# Designing an antibody Fv against a bacterial DUF4926 domain-containing protein

Target, possibly one domain of the full protein: MKPKPINLLDVVALTVDIPEYNLWQGQVGTVVEVLAKGAAFEVEFTDSRTGQTYESVGLRPEQLMVLHFEPLSPDAKAVMLPSLL

Starting Fv: VH: EVQLVESGGGLVKPGGSLRLSCAASGFNIGRSWMHWVRQTPEKRLEWVATINNRDGDEYFPDSVKGRFTISRDNAKNSLYLQMNSLRAEDTAVYYCARTPGLADDYGHLGLMVWGQGTTVTVSS VL: DIVMTQTPLSLSVTPGQPASISCKSSQRVVDEDGNDLLNWYLQKPGQSPQLLIYYADDRKSGVPDRFSGSGSGTDFTLKISRVEAEDVGVYYCMQADDDSSTFGGGTKVEIK

Here is the predicted structure of the unmutated complex.
């Protein structure tokens, strides 16, 4: 099974630290641009309290993990977990 | 959202100086390739300066080299263009522009964000 | 220095019809991976330029798919499959080398 591609507007998390950008593993952002035919992605990081973007930077796919809230299986119905957040 | 706002344009006599500012928001200016591009009254676009996203190497065309300086202030998240020894042919609308900073060699992805421009007129 | 030549200087297009703009450079400019460093910009009346296409054929996010870039080496083309009223303005190509950037002279697109 091939890795799922990263798409525009995906919610992603960093899988590595990038200290020179003050970005750390687990920080969450949104893909706002697909760059160089998917070789890189611009990811916008937003302060959850203010809604303001505090960083927007190009990242490689191996530095990112796509986040999902719903089951990925085609045979499963989506189940919303009301206690999440 | 990434945004750029230029200021500092005006009327200046030949031989004079002027400093343009570009206020950036939504990203750290020191981690992007930043550019100045001007549009002449004849509607030609001319690149005038670039500063890179790492060590701050600066690039200029021969037409402005030695007269213009590009700089940034990371604390104010602002880009500057210092223009000296101005000539009539420097009359233009000056745009600030951004190319995203990438983890590797993608610094040539084009001018993805532009400001609204600020007008410089060099006239006697 | 690179010289960029755009043709035609202007186009007058019936709405819904295609348009094609040529950009020829005096030198081939590529990155280390062989990507052509050729961009297309649109400047609508009263606005700043906006990026449409980079790497010759990559559409920037949000650019309609009626815009397409093609070509390689020194010869590049921007096509608009069905011109709409909002597509009017001046189109510029741009190519960079290691330490400079050069714009084409522009192509004005109008609706007739």
């Amino acid at each position: 099974m091939k890795p799922k591609p990263i798409n525009l507007l995906d919610v992603v998390a960093l899988t590595v630290d990038i200290p020179e950008y003050n970005l750390w593993q687990g920080q969450v952002g949104t893909v706002v641009e697909v760059l160089a035919k998917g070789a890189a992605f611009e990811v916008e990081f937003t302060d959850s309290r203010t809604g303001q973007t505090y960083e927007s930077v190009g990242l490689r796919p191996e530095q990112l993990m796509v986040l999902h809230f719903e089951p990925l299986s085609p045979d499963a119905k989506a189940v919303m977990l009301p206690s999440l957040l | 959202e990434v945004q750029l706002v230029e200021s500092g344009g005006g009327l200046v006599k030949p031989g004079g100086s002027l400093r343009l500012s570009c206020a950036a928001s939504g990203f750290n200016i020191g981690r992007s390739w930043m550019h100045w591009v001007r549009q002449t009254p004849e509607k030609r676009l001319e690149w005038v300066a670039t500063i890179n996203n790492r060590d701050g190497d600066e690039y200029f065309p021969d037409s402005v080299k030695g007269r213009f300086t590009i700089s940034r202030d990371n604390a104010k998240n602002s880009l500057y263009l210092q223009m000296n020894s101005l000539r009539a042919e420097d009359t233009a609308v000056y745009y600030c522009a951004r190319t995203p900073g990438l983890a590797d060699d993608y610094g040539h992805l084009g001018l993805m964000v532009w400001g609204q421009g600020t007008t410089v007129t060099v006239s006697s | 220095d690179i010289v960029m030549t755009q043709t035609p200087l202007s186009l007058s297009v019936t709405p819904g019809q295609p348009a094609s703009i040529s950009c020829k450079s005096s030198q081939r400019v590529v990155d280390e991976d062989g990507n052509d460093l050729l961009n297309w910009y649109l400047q609508k009346p009263g606005q700043s330029p906006q990026l449409l296409i980079y790497y010759a054929d990559d559409r920037k996010s949000g650019v309609p798919d009626r815009f397409s870039g093609s070509g390689s080496g020194t010869d590049f083309t921007l096509k608009i499959s069905r011109v709409e009223a909002e597509d009017v303005g001046v189109y510029y190509c741009m190519q960079a080398d290691d330490d400079s950037s050069t714009f084409g002279g522009g192509t004005k697109v109008e609706i007739k």

The site lay mostly on target strands, with hydrophobic L35 amid acidic E33, E42 and E55. Target loops supplied I18 and basic K37 and R60, and a helix added E20 and Y21. Binder residues are marked heavy or light and numbered sequentially along each chain, without an antibody numbering scheme.

All structures and outcomes here were computed predictions, untested by experiment. Each variant was built on the running best and compared with it.

## The heavy-chain loops and neighboring light-chain positions

Heavy D104Y+L109W replaced a salt bridge to target R60 and a leucine resting against target L35. The pair was predicted to be neutral for binding and was not kept. The tyrosine met target I18 and the tryptophan stayed on L35, so new packing may have offset the lost charge pair.

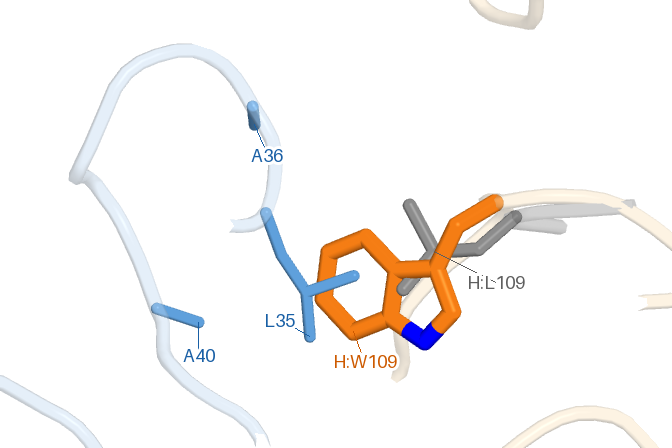
Heavy L109W, with the old side chain in gray, the new in orange, and target L35, A36 and A40 in blue. Dashes in these pictures mark polar contacts in a single prediction; a bond that most other predictions lack is treated as absent in the text.

Heavy N28T+L102I changed an asparagine whose backbone hydrogen-bonded to target E55 and a leucine lying on target G58. As modelled, this variant may well have bound more avidly, and it became the running best. The threonine added a side-chain bond to target E55, and the isoleucine reached target L35, A40 and R60. Either gain could have outweighed the loss of heavy R31's salt bridge to target E55.

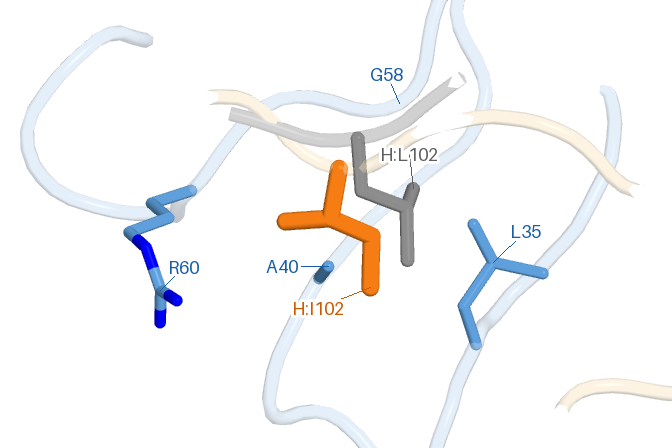
Heavy L102I beside target L35, A40, G58 and R60.

Light L37A+S100R altered two residues with no steady target contact. Incorporating them was not expected to alter affinity, and they were dropped. Neither replacement engaged the target, which probably explains the result.

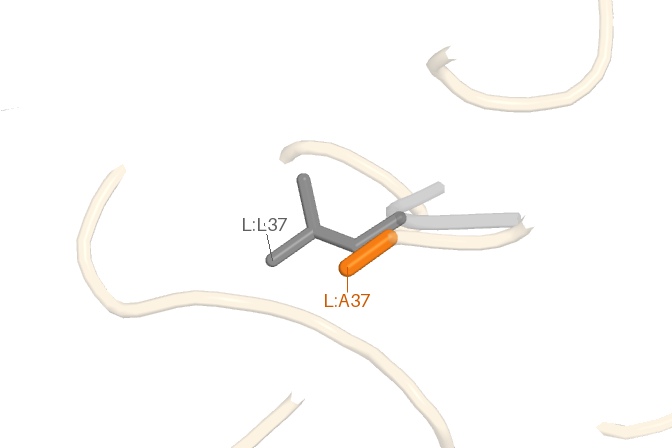
Light L37A, with no target residue near enough to draw.

Heavy R98K + light D58Q changed an arginine that paired with target E42 and bonded to the target S56 backbone, and an aspartate paired with target K37. The combination was computed to be neutral and was set aside. The lysine kept only the salt bridge, while the glutamine still lay against target K37, which lost its bridges to light D57 and D58. Preserving the heavy-chain charge may have helped.

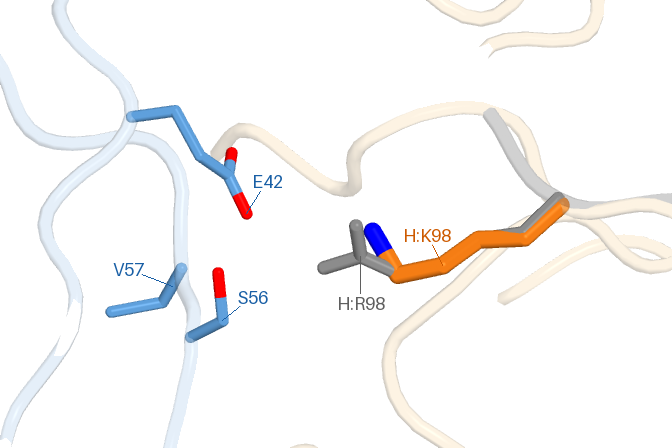
Heavy R98K with target E42, S56 and V57.

Heavy R31K+M112F replaced residues touching target E20 and Y21, and target L35, respectively. With these mutations the binder was predicted to bind more avidly, and both were carried forward. The lysine stayed on the helix, while the phenylalanine covered target E33 as well as L35. The ring plausibly buried more surface, though its effect was not isolated.

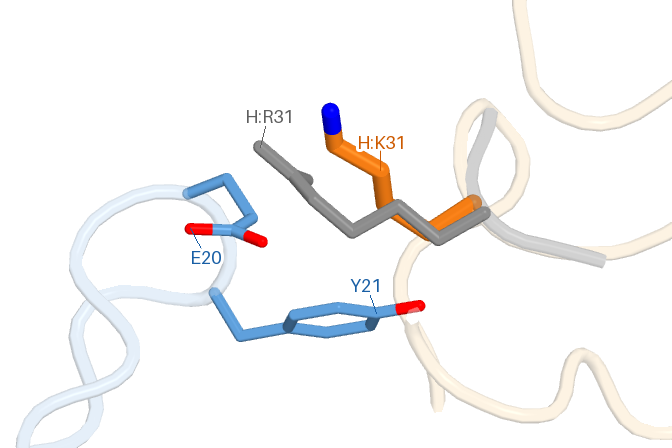
Heavy R31K beside target E20 and Y21.

Heavy F112N + light K60H removed that ring and a lysine salt-bridged to target E33. Incorporating them was expected to reduce affinity, and they were discarded. Both new residues hydrogen-bonded to target E33, apparently a poor exchange for a charge pair and nonpolar cover over target L35.

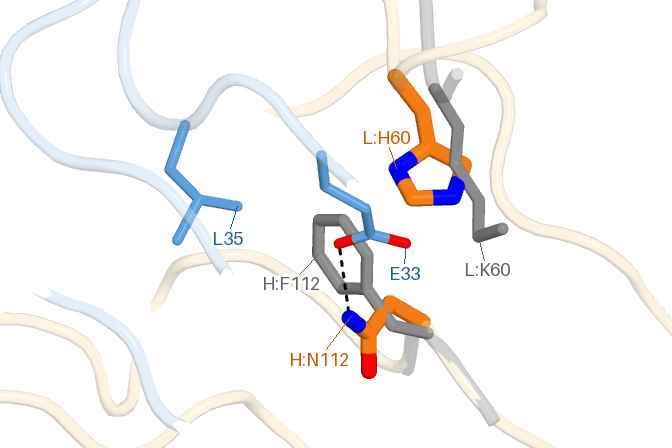
Heavy F112N + light K60H with target E33 and L35.

## The center of CDR-H3

Heavy P100A+A103L changed a proline against target E42 and an alanine without steady contact. The pair was predicted to be neutral, leaving the running best unchanged. Heavy A100 touched target L35, but L103 only grazed target Y21 and G58, perhaps burying too little to matter.

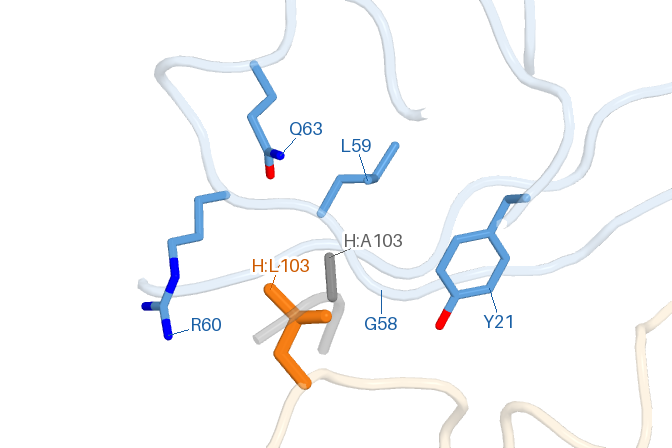
Heavy A103L with target Y21, G58, L59, R60 and Q63.

Heavy P100L + light D58N replaced the same proline and the aspartate paired with target K37. In the prediction, this variant may well have bound more avidly, and it became the running best. The leucine still rested on target E42, and the asparagine touched target K37 without a salt bridge. These contacts did not explain the gain.

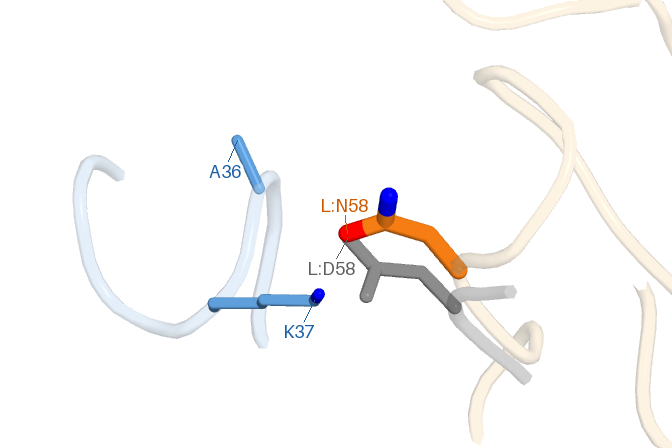
Light D58N beside target A36 and K37.

Heavy T99A+A103L changed a noncontacting threonine and an alanine that now shared a backbone hydrogen bond with target G58. Incorporating them was predicted to boost affinity, and both were kept. Heavy L103 retained that bond, added one to target R60 and nestled against target I18, Y21 and L59. Given its earlier glancing fit, neighboring heavy A99 and L100 may have helped it reach this hydrophobic patch.

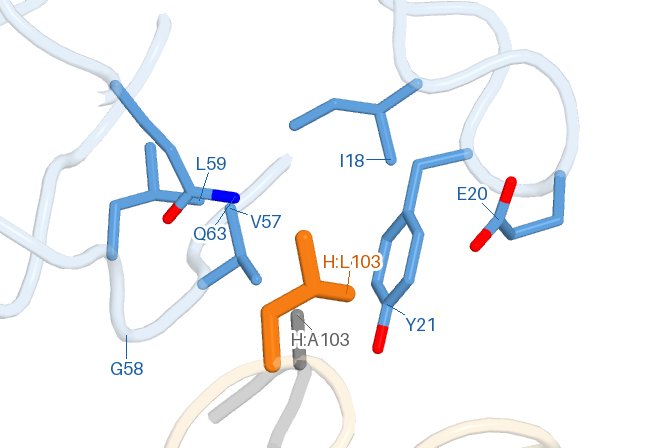
Heavy A103L among target residues including I18, Y21, G58 and L59.

Heavy G101S + light A96L replaced a glycine that skimmed target L35, E42 and G58, and a noncontacting alanine. The pair was computed to be favorable and was carried forward. Neither new residue made substantial contact, but light Y54 gained packing against target L35, suggesting an indirect effect.

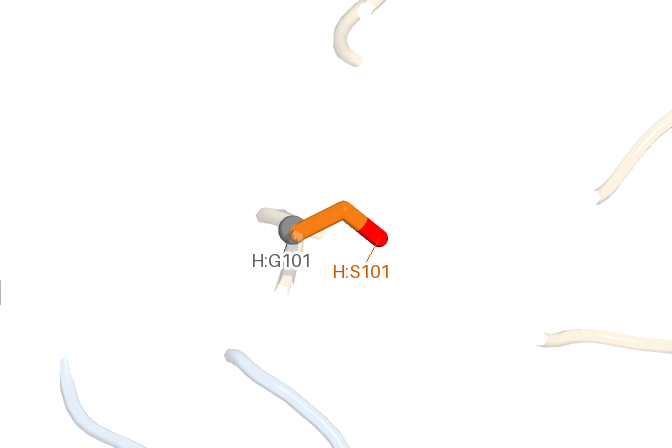
Heavy G101S, with no target residue close enough to draw.

## CDR-L2 beside target E33

Heavy R54G + light K60R changed a noncontacting CDR-H2 arginine and a lysine that by now only brushed target E33. The binder was predicted to bind just as before, and neither mutation was kept. Light R60 formed a salt bridge with target E33, possibly offset by lost hydrogen bonds from light S61 to target E33 and light Y54 to target V34.

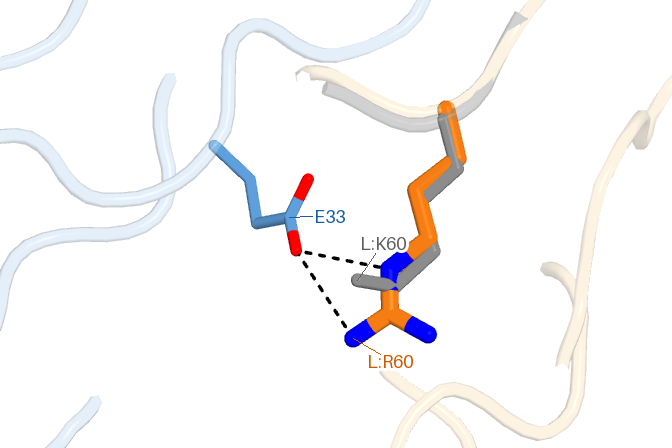
Light K60R beside target E33.

Light K60R+S100R combined the same mutation near target E33 with one at a noncontacting CDR-L3 serine. Incorporating them was not expected to alter affinity, so the running best stood. The salt bridge reappeared while light Y54 and S61 again lost bonds, suggesting a similar trade.

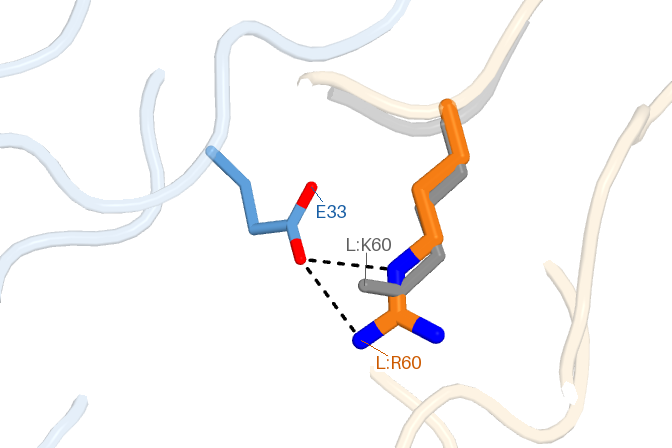
Light K60R with target E33.

## CDR-H1, CDR-H3 and CDR-L2 at the charged residues

Heavy F27H+R98T replaced a phenylalanine grazing target Y54, E55 and S56, and the arginine holding target E42 and S56. The pair was predicted to be strongly unfavorable and was rejected. The complex could not be modelled reliably, leaving no contacts to interpret. Since lysine had been tolerated at heavy 98, losing the positive charge was a plausible cause, although F27H could also have disturbed its loop.

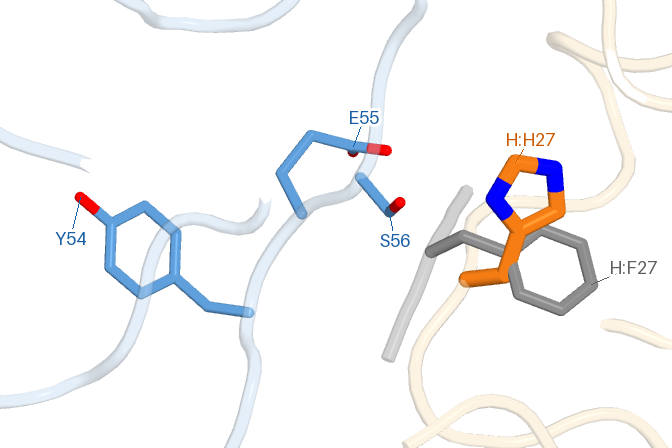
Heavy F27H with target Y54, E55 and S56.

Heavy K31L+I102E changed the lysine on target E20 and Y21 and the isoleucine on target A40 and R60. As modelled, this variant may well have bound less avidly, and it was dropped. The leucine touched only target Y21. The glutamate paired with target R60, which lost its bonds to heavy L103 and D105, so the new charge may merely have displaced existing partners.

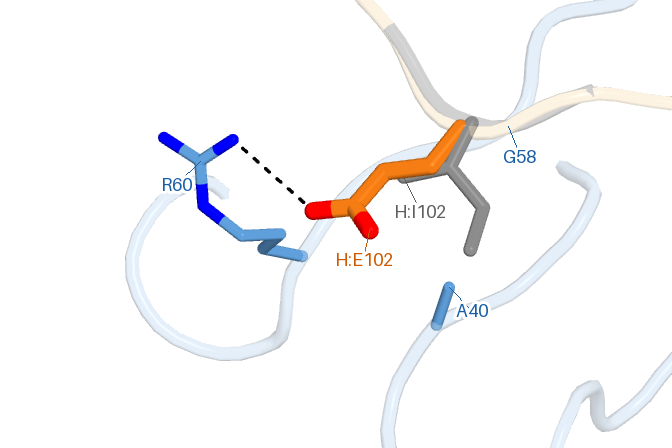
Heavy I102E beside target A40, G58 and R60.

Light V29I+K60R altered a noncontacting CDR-L1 valine and the lysine brushing target E33. Incorporating them was predicted to leave affinity about the same, and they were not retained. The isoleucine made no steady contact, and the arginine's salt bridge again seemed to cost hydrogen bonds from light Y54 and S61.

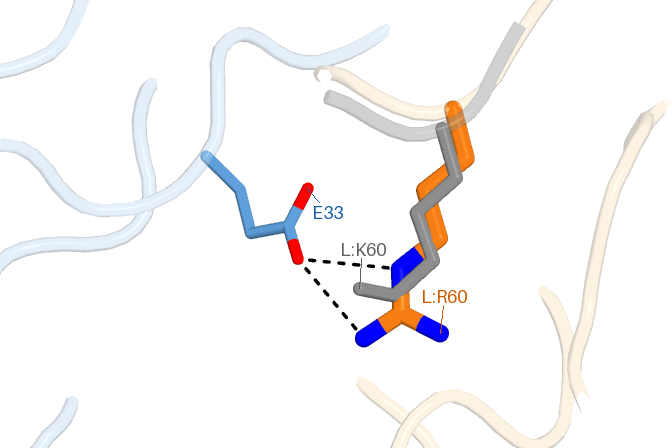
Light K60R next to target E33.

Heavy T28N + light D57W replaced the threonine bonded to target E55 and an aspartate paired with target K37. The combination was computed to be unfavorable and was discarded. The asparagine kept only its backbone bond, and the tryptophan hardly reached target K37. Either lost polar interaction could have accounted for the decline.

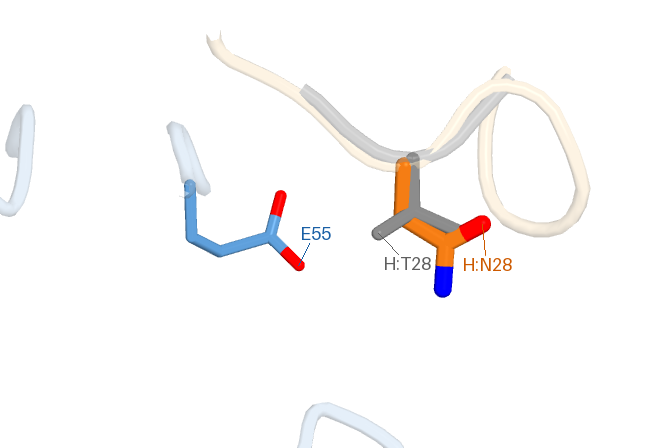
Heavy T28N beside target E55.

Light D57Q+S61R removed the same partner of target K37 and a serine that touched target L8 and bonded to target E33 and V34. The binder was predicted to bind less avidly, and the running best stood. The glutamine scarcely met target K37, while the arginine engaged target L8 and V32 but kept only the backbone bond to E33. The missing salt bridge was again a likely contributor, though never tested alone.

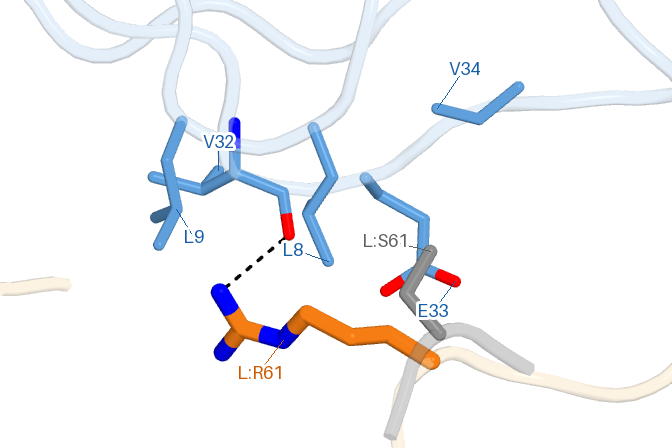
Light S61R with target L8, L9, V32, E33 and V34.

## The interface as a whole

The overall best carried heavy N28T+R31K+T99A+P100L+G101S+L102I+A103L+M112F and light D58N+A96L. It was predicted to bind far better than the starting design, with a confidently modelled interface.

Final Fv: VH: EVQLVESGGGLVKPGGSLRLSCAASGFTIGKSWMHWVRQTPEKRLEWVATINNRDGDEYFPDSVKGRFTISRDNAKNSLYLQMNSLRAEDTAVYYCARALSILDDYGHLGLFVWGQGTTVTVSS VL: DIVMTQTPLSLSVTPGQPASISCKSSQRVVDEDGNDLLNWYLQKPGQSPQLLIYYADNRKSGVPDRFSGSGSGTDFTLKISRVEAEDVGVYYCMQLDDDSSTFGGGTKVEIK

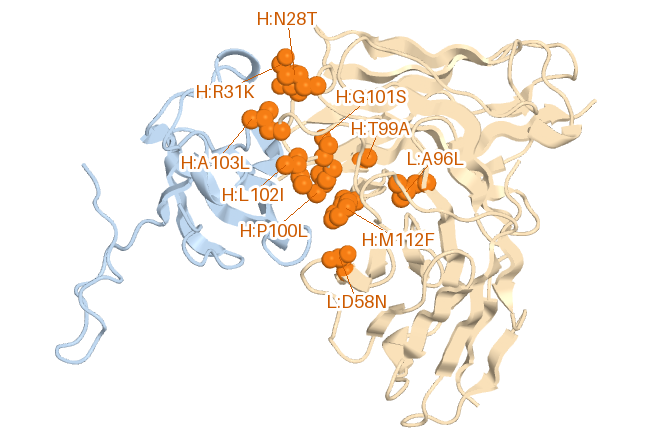
The final complex, with the target in pale blue, the binder in pale orange and side chains that differ from the start as orange spheres.

The predictions favored a largely hydrophobic CDR-H3 contact surface: heavy L103 on target I18, Y21 and L59, heavy I102 on target A40 and R60, and heavy L109 and F112 over target L35. Around it, they favored a positive residue at heavy 98 for target E42, an acid at light 57 for target K37, and small hydroxyl side chains at heavy 28 and light 61 for target E55 and E33. Lysine at heavy 31 suited the helix, and light 58 did not need a charge.

Because mutations came in pairs, these individual roles remain inferences. The predictions argued against neutralizing heavy 98 or light 57 and against polar replacements at heavy 102 or 112. New salt bridges brought no predicted gain where they came at the expense of existing bonds.